# Reading a minibinder interface on a nicotinamide-nucleotide amidohydrolase

A lone tryptophan sits on a strand of our target, a nicotinamide-nucleotide amidohydrolase family protein from Methanomassiliicoccales. Against it and the neighbouring strand lies a 63-residue minibinder.

The target: MAASDLQELMLEKGLTLSLAESCTGGMISSSITDRPGSSAYFIGSAITYSNQSKISILGVRPETISEFGAVSRETSVEMALGASRIFDTDISASVTGIAGPDGGSVSKPIGTVWMTVTDGSRCISSVFHFDGNRDDIRTNSANALIDMIIDFVKGVL

The starting binder: MKIIVRRSERFGAMELYFSEDVPLEAVDRLVELRIKYRDAGGDEELRERYLREAREYVEEFLR

Predicted structure:
Amino acid sequence: MAASDLQELMLEKGLTLSLAESCTGGMISSSITDRPGSSAYFIGSAITYSNQSKISILGVRPETISEFGAVSRETSVEMALGASRIFDTDISASVTGIAGPDGGSVSKPIGTVWMTVTDGSRCISSVFHFDGNRDDIRTNSANALIDMIIDFVKGVL
Amino acid sequence: MKIIVRRSERFGAMELYFSEDVPLEAVDRLVELRIKYRDAGGDEELRERYLREAREYVEEFLR
């Protein structure tokens, strides 16, 4: 299980984690906390479902959302850095995307999900175009972000 | 500046990773190639071609 591999790795390295979720609605945080012992590394998350909550809670710039959209590299970077600042964790990560069944466009179809992982000094971002229904997109987003965090911490990214 | 292109076994997709200083031009081009990779479906030869094209683009871009 990806969450168990994450926990083992984070405990081994003595690192802490925080998240900024949007389209996943807390699903990733729930997956992490399902495992006993997660409190040793998982500090918390912000579920910034609306654009205003991204601004007010995570400090995402209104200009970033107006110019690039809530589902963008730029917004995902600011979300991750916001979580890093608020939770003061070694590793912070963000996810923002279009889970459907509405909200897609030609340039950002349903299933478009941006993610960023940061250690406070550098950021790595990724974009996915997941298939399937709303549940599939949200579940795949959760697994992808956990995988991305693992790879980031291992130095693969 | 870092760009990573790889094939995902979990999602059957071209995975793209970008440091924040990668220009939007490069991001847009690589995302276009990822969409073509996905749209190729089960045509493995075409998928390999798009993966190779993405890798070559990255090499040229970072040169």
């Amino acid at each position: 299980m990806a969450a168990s591999d994450l926990q083992e790795l984070m405990l081994e390295k003595g690192l802490t984690l925080s998240l900024a979720e949007s389209c996943t609605g807390g699903m990733i945080s729930s997956s992490i906390t399902d495992r006993p012992g997660s409190s040793a590394y998982f500090i918390g998350s912000a579920i910034t479902y609306s654009n205003q909550s991204k601004i007010s809670i995570l400090g995402v710039r209104p200009e970033t959302i107006s110019e690039f959209g809530a589902v963008s590299r730029e917004t995902s970077v600011e979300m991750a850095l916001g979580a890093s600042r608020i939770f003061d964790t070694d590793i912070s990560a963000s996810v923002t995307g279009i889970a459907g069944p509405d909200g897609g466009s030609v340039s950002k179809p349903i299933g478009t999900v941006w993610m960023t992982v940061t250690d406070g000094s550098r950021c790595i971002s990724s974009v996915f175009h997941f298939d399937g229904n709303r549940d599939d997109i949200r579940t795949n987003s959760a697994n992808a972000l956990i995988d991305m965090i693992i790879d980031f911490v291992k130095g693969v990214l | 500046m870092k760009i990573i292109v790889r094939r995902s076994e979990r999602f059957g997709a071209m995975e793209l990773y970008f440091s924040e200083d990668v220009p939007l031009e490069a991001v847009d081009r690589l995302v276009e190639l990822r969409i073509k990779y996905r749209d190729a479906g089960g045509d493995e030869e075409l998928r390999e071609r798009y993966l190779r094209e993405a890798r070559e683009y990255v090499e040229e871009f970072l040169r």

Every structure and outcome here is computed, so better and worse describe predicted interfaces, not measured affinities.

The binder's second strand pairs with the target's around S125, and binder F18 and V27 meet that tryptophan, W114. All target residues we discuss are numbered above 63. We make each mutant from the running best, initially the starting binder.

## R10T and Y17M

Consider R10T with Y17M: relative to the running best, predicted affinity is sharply lowered. In the binder's loop, threonine loses arginine's salt bridge to target D147. On the second strand, methionine keeps only L157 from tyrosine's patch of I124, S126, M148 and L157. Either loss could matter.

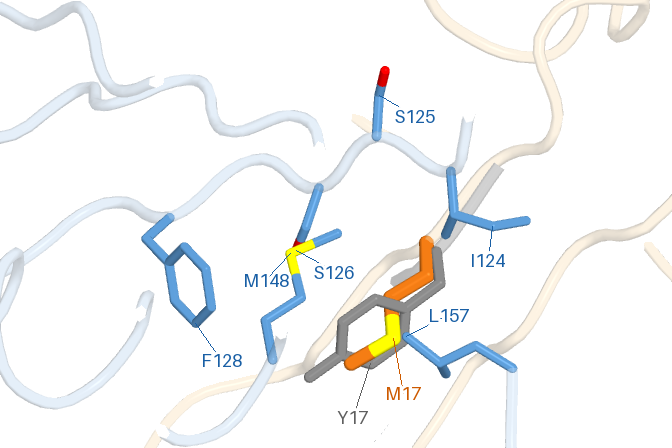
Y17M near target I124, S126, M148 and L157, with the old side chain gray, the new one orange and target residues blue. Here and below, any dashes link polar atoms that lie close in one sampled model; the text counts only contacts that most of the models share.

## V22G, L24P and V27T

Per the model, V22G, L24P and V27T probably impair recognition severely. Loop position 22 keeps its backbone hydrogen bond to target R73, and T27 adds one while still meeting W114. The contacts don't explain the drop; perhaps glycine and proline unsettle the start of the binder's first helix.

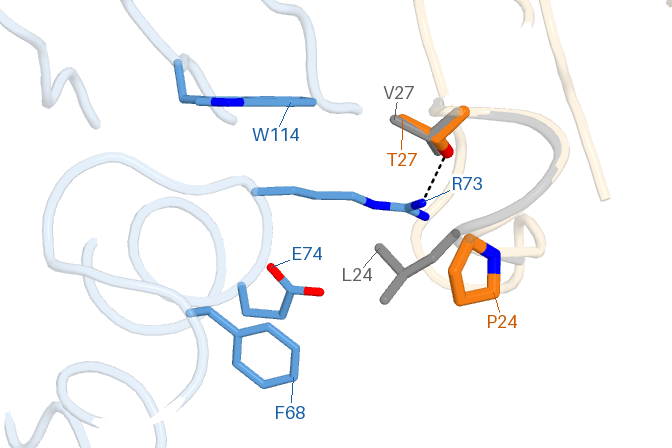
V27T and L24P beside target F68, R73, E74 and W114.

## E20M and V27A

E20M with V27A leaves the binder's predicted hold much looser. Methionine in the loop keeps target C123 and adds V77, but alanine no longer reaches W114. Uncovering that large ring is a plausible cost.

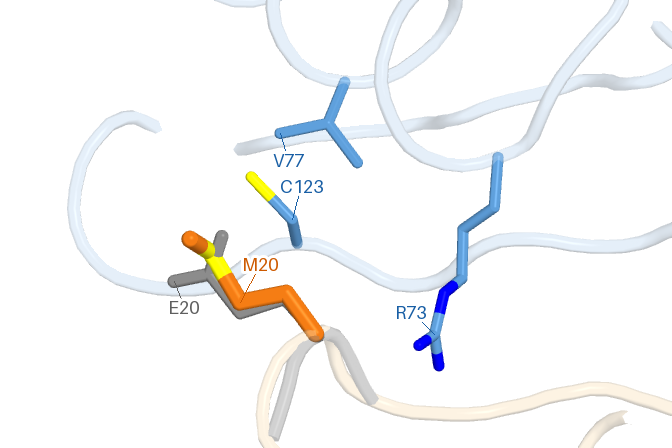
E20M beside target R73, V77 and C123.

## R6E and S19F

Take R6E with S19F: expected affinity falls steeply. On the first strand, glutamate gives up the salt bridge to target D151, which shares its charge. F19 settles against target I124 and L157, while binder K2 and I4 stop resting on L157, so the new packing may merely replace the old.

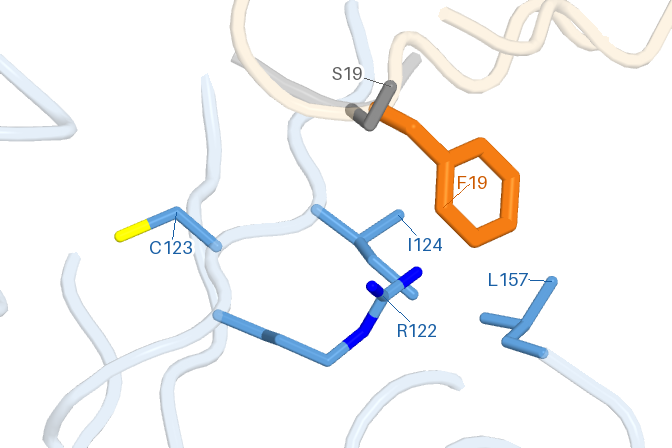
S19F near target I124 and L157.

## R10P, F18M and V27R

By the model's account, R10P, F18M and V27R probably damage recognition badly. The original residues meet target N143, D147 and W114. This mutant cannot be placed reliably, so we have no new contacts to interpret.

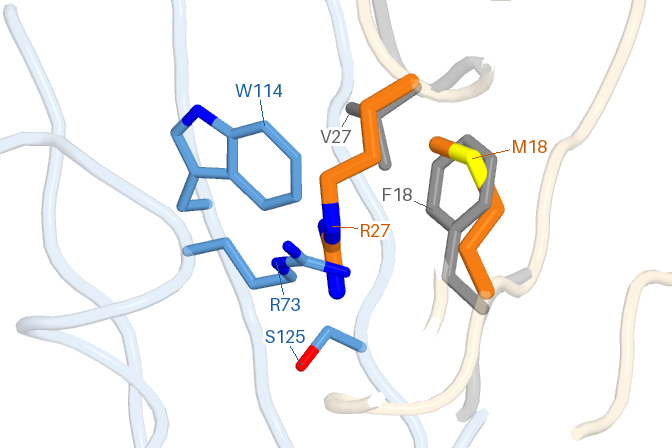
F18M and V27R laid onto the earlier design's pose, near target R73, W114 and S125.

## F18M and I35V

F18M with I35V leaves the modelled hold about as it was. Methionine preserves both the W114 contact and the backbone pairing with target S125, suggesting that position 18 can do without a ring. In the helix, valine only grazes target H129, while binder R38 gains a salt bridge to D131. We keep the starting binder.

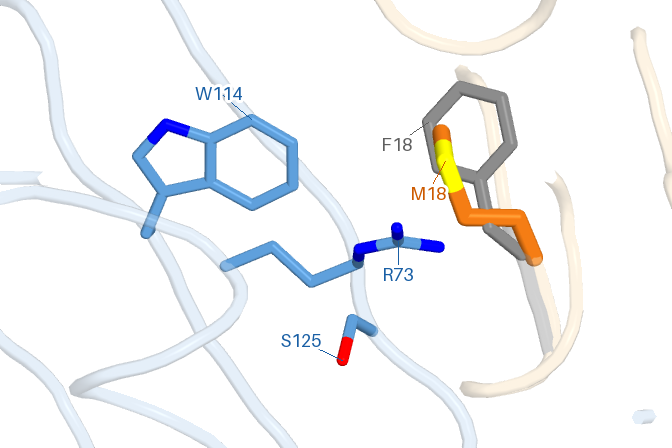
F18M beside target R73, W114 and S125.

## I4W and V22Q

Consider I4W with V22Q: computed affinity is greatly lowered. Tryptophan keeps target L157, adds I124 and hydrogen-bonds to the V156 backbone, and Q22 retains the backbone bond to R73. Binder K2 and E20 lose packing, however, so the bulky ring may disturb its surroundings.

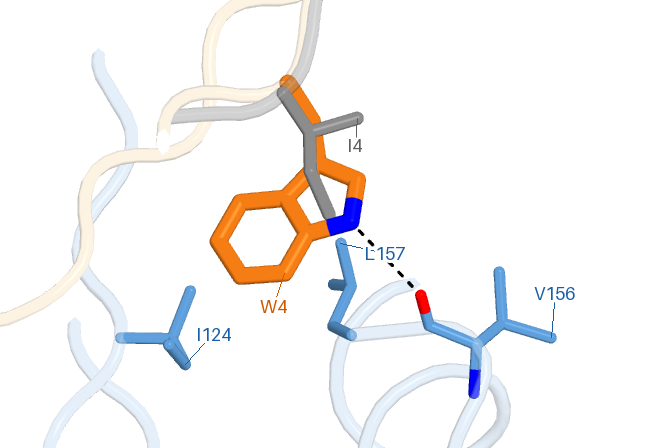
I4W near target I124, V156 and L157.

## F11R, V27L and R34Y

Per the model, F11R, V27L and R34Y probably impair recognition. In the loop, F11 lies against target F130, N140 and A144; arginine instead pairs with D131, and binder R10 loses its bridge to D147. In the helix, L27 adds R73 and Y34 rests against F128 and H129, apparently without compensating.

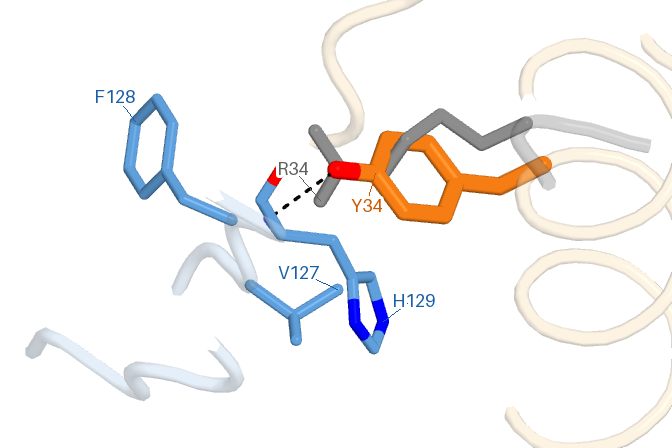
R34Y beside target V127, F128 and H129.

## F11I, S19N and V27I

F11I, S19N and V27I leave the predicted hold looser. Isoleucine at 11 finds no lasting partner, N19 remains peripheral, and I27 adds target R73 to W114. The vacated surface around F130 seems the likeliest cause.

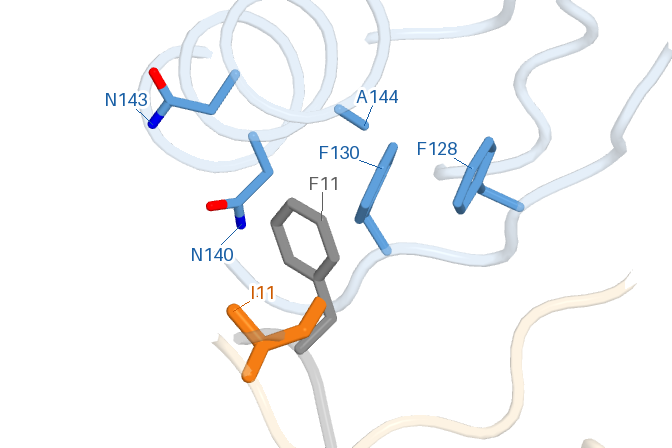
F11I near target F130, N140 and A144.

## F11V and V22Q

Take F11V with V22Q: predicted affinity drops a long way. Valine also abandons the F130 surface, while Q22 keeps its backbone bond to R73. Short, branched side chains may lack the reach for position 11, though V22Q has now appeared in two poor mutants.

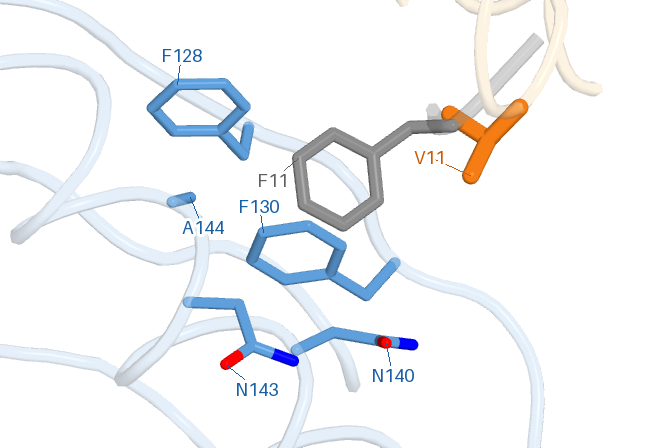
F11V near target F130, N140 and A144.

## F11R and R34M

According to the model, F11R with R34M probably enhances recognition. This time R11 lies against target A144 and forms a salt bridge with D147. M34 trades arginine's F128 contact and H129 hydrogen bond for packing against V127 and H129. Notice that F11R finds different partners in different company, so we cannot credit it alone. Both replacements enter the running best.

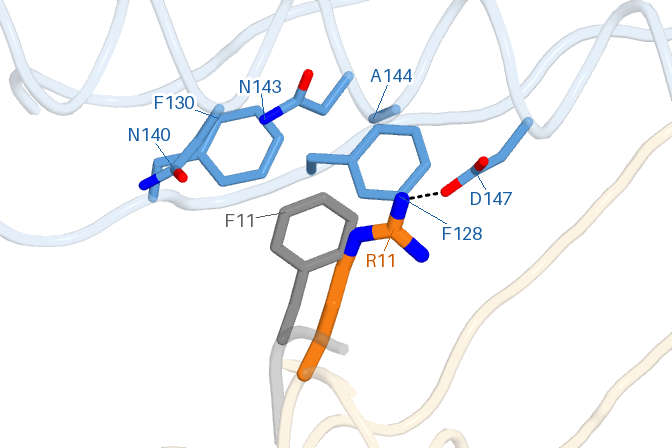
F11R near target F130, A144 and D147.

## R6Y, Y17W and I35V

R6Y, Y17W and I35V leave the computed hold far looser. Tyrosine cannot sustain the salt bridge to target D151, and W17, despite its size, loses M148. V35 still meets H129, which points suspicion toward the strand replacements.

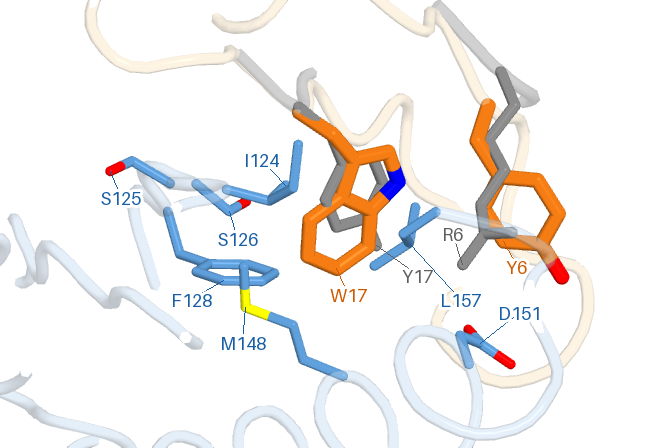
Y17W and R6Y near target I124, M148, D151 and L157.

## I4M and V27I

Consider I4M with V27I: expected affinity is neither clearly raised nor lowered. M4 keeps target L157, and I27 keeps W114 while adding R73. These modest hydrophobic exchanges seem tolerated, but we carry neither forward.

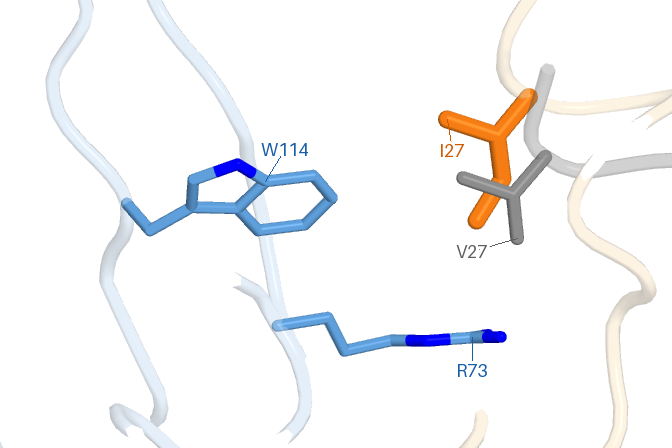
V27I beside target R73 and W114.

## R6I and R11H

Per the model, R6I with R11H probably impairs recognition. Isoleucine loses target D151, although binder R7 and R10 take up that acid. Histidine nestles against N143, A144 and D147, exchanging a salt bridge for a hydrogen bond. Either missing charge could be responsible.

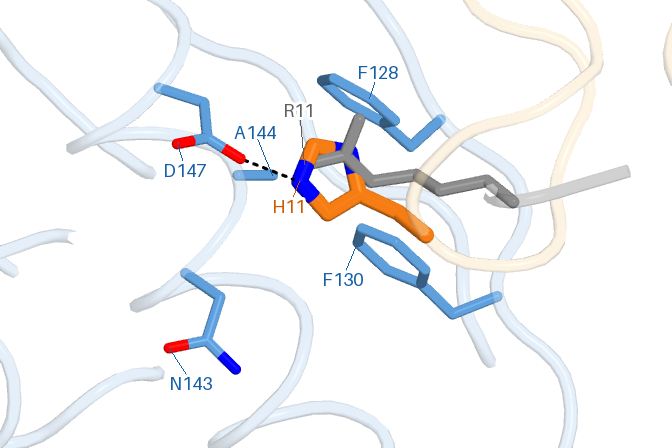
R11H near target N143, A144 and D147.

## V27I and I35Y

V27I with I35Y leaves the predicted hold essentially unchanged. I27 again adds target R73, and Y35 keeps H129, reaches P109 and hydrogen-bonds to T112. Binder M34 loses H129, perhaps offsetting those gains. The running best stands.

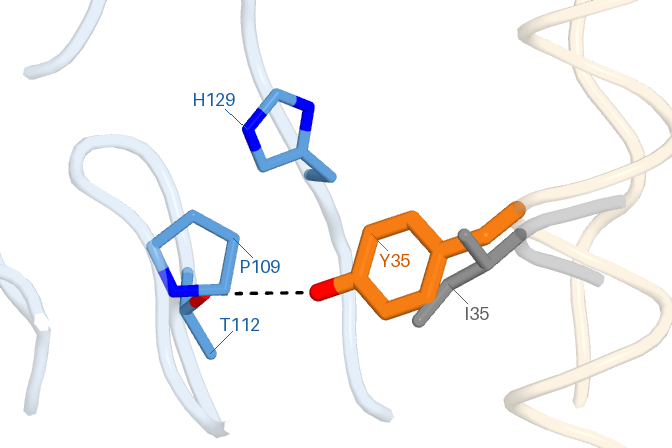
I35Y beside target P109, T112 and H129.

## K2E, R11Y and M34G

Take K2E, R11Y and M34G: modelled affinity is raised. On the first strand, K2 puts a positive charge near target R122; glutamate makes a salt bridge there instead, giving up L157. Y11 covers F130, N140, N143 and A144, and hydrogen-bonds to D147 and the A144 backbone, combining a ring's packing with a polar tip.

G34 scarcely reaches H129, while binder L16 now contacts V127 and pairs with its backbone. We cannot separate these contributions, and all three replacements enter the running best.

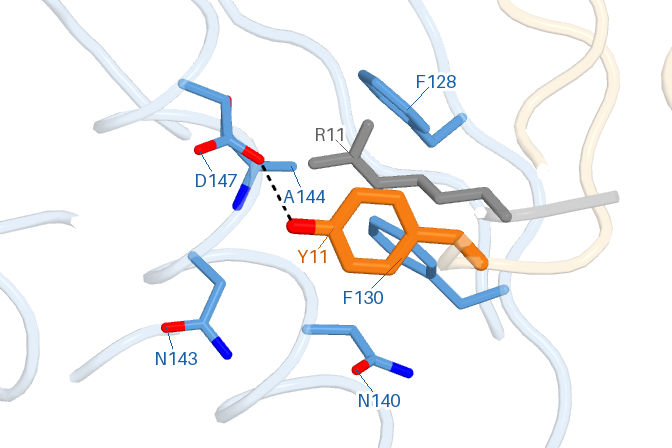
R11Y near target F130, N140, N143, A144 and D147.

## E2G and E20L

In the model, E2G with E20L probably leaves recognition intact. Glycine drops the R122 salt bridge, leucine shifts from target C123 to V77, and binder I4 regains L157. The bridge may be dispensable, or the new packing may cover its loss. Neither replacement is kept.

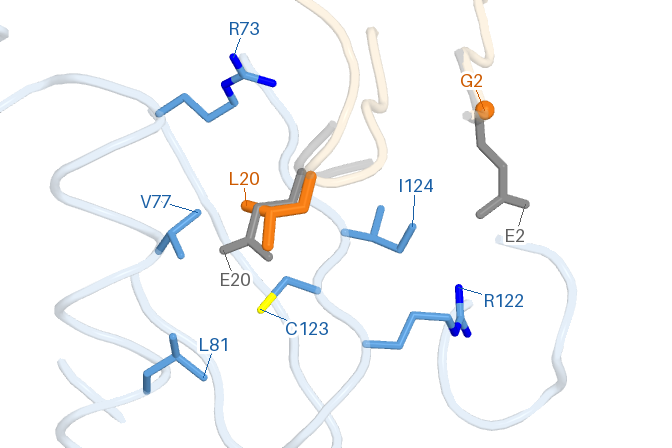
E20L and E2G near target V77, R122 and C123.

## What this target wants

The best design overall carries K2E, F11Y and R34G relative to the start, and its predicted interface is far better.

Its sequence: MEIIVRRSERYGAMELYFSEDVPLEAVDRLVELGIKYRDAGGDEELRERYLREAREYVEEFLR

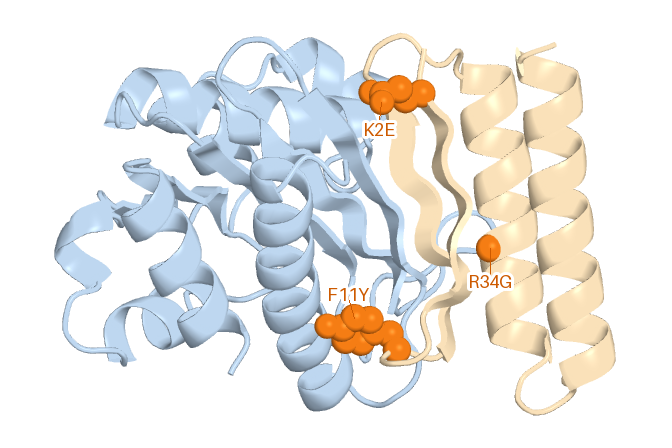
The final complex, with the target pale blue, the binder pale orange and side chains that differ from the start as orange spheres.

Every mutant combines replacements, so the lessons for single positions are inferences. The predictions favor a binder strand paired through L16 and F18 with target V127 and S125, with Y17 spanning I124, S126, M148 and L157. Against target W114 they favor hydrophobic side chains: phenylalanine or methionine at 18, and valine or isoleucine at 27.

Along the target's helix, they favor arginines at 6 and 10 for D151 and D147, and a tyrosine at 11 that both packs and hydrogen-bonds. Binder I35 and R38 cover target H129, with R38 also bridging to D131, while position 34 can be small. Facing target R122, position 2 does well as glutamate and tolerates glycine.

The predictions argue against removing R6, R10 or Y17, putting valine or isoleucine at 11, or making 27 tiny or polar. Above all, they discourage adding bulk at the expense of contacts the binder already makes.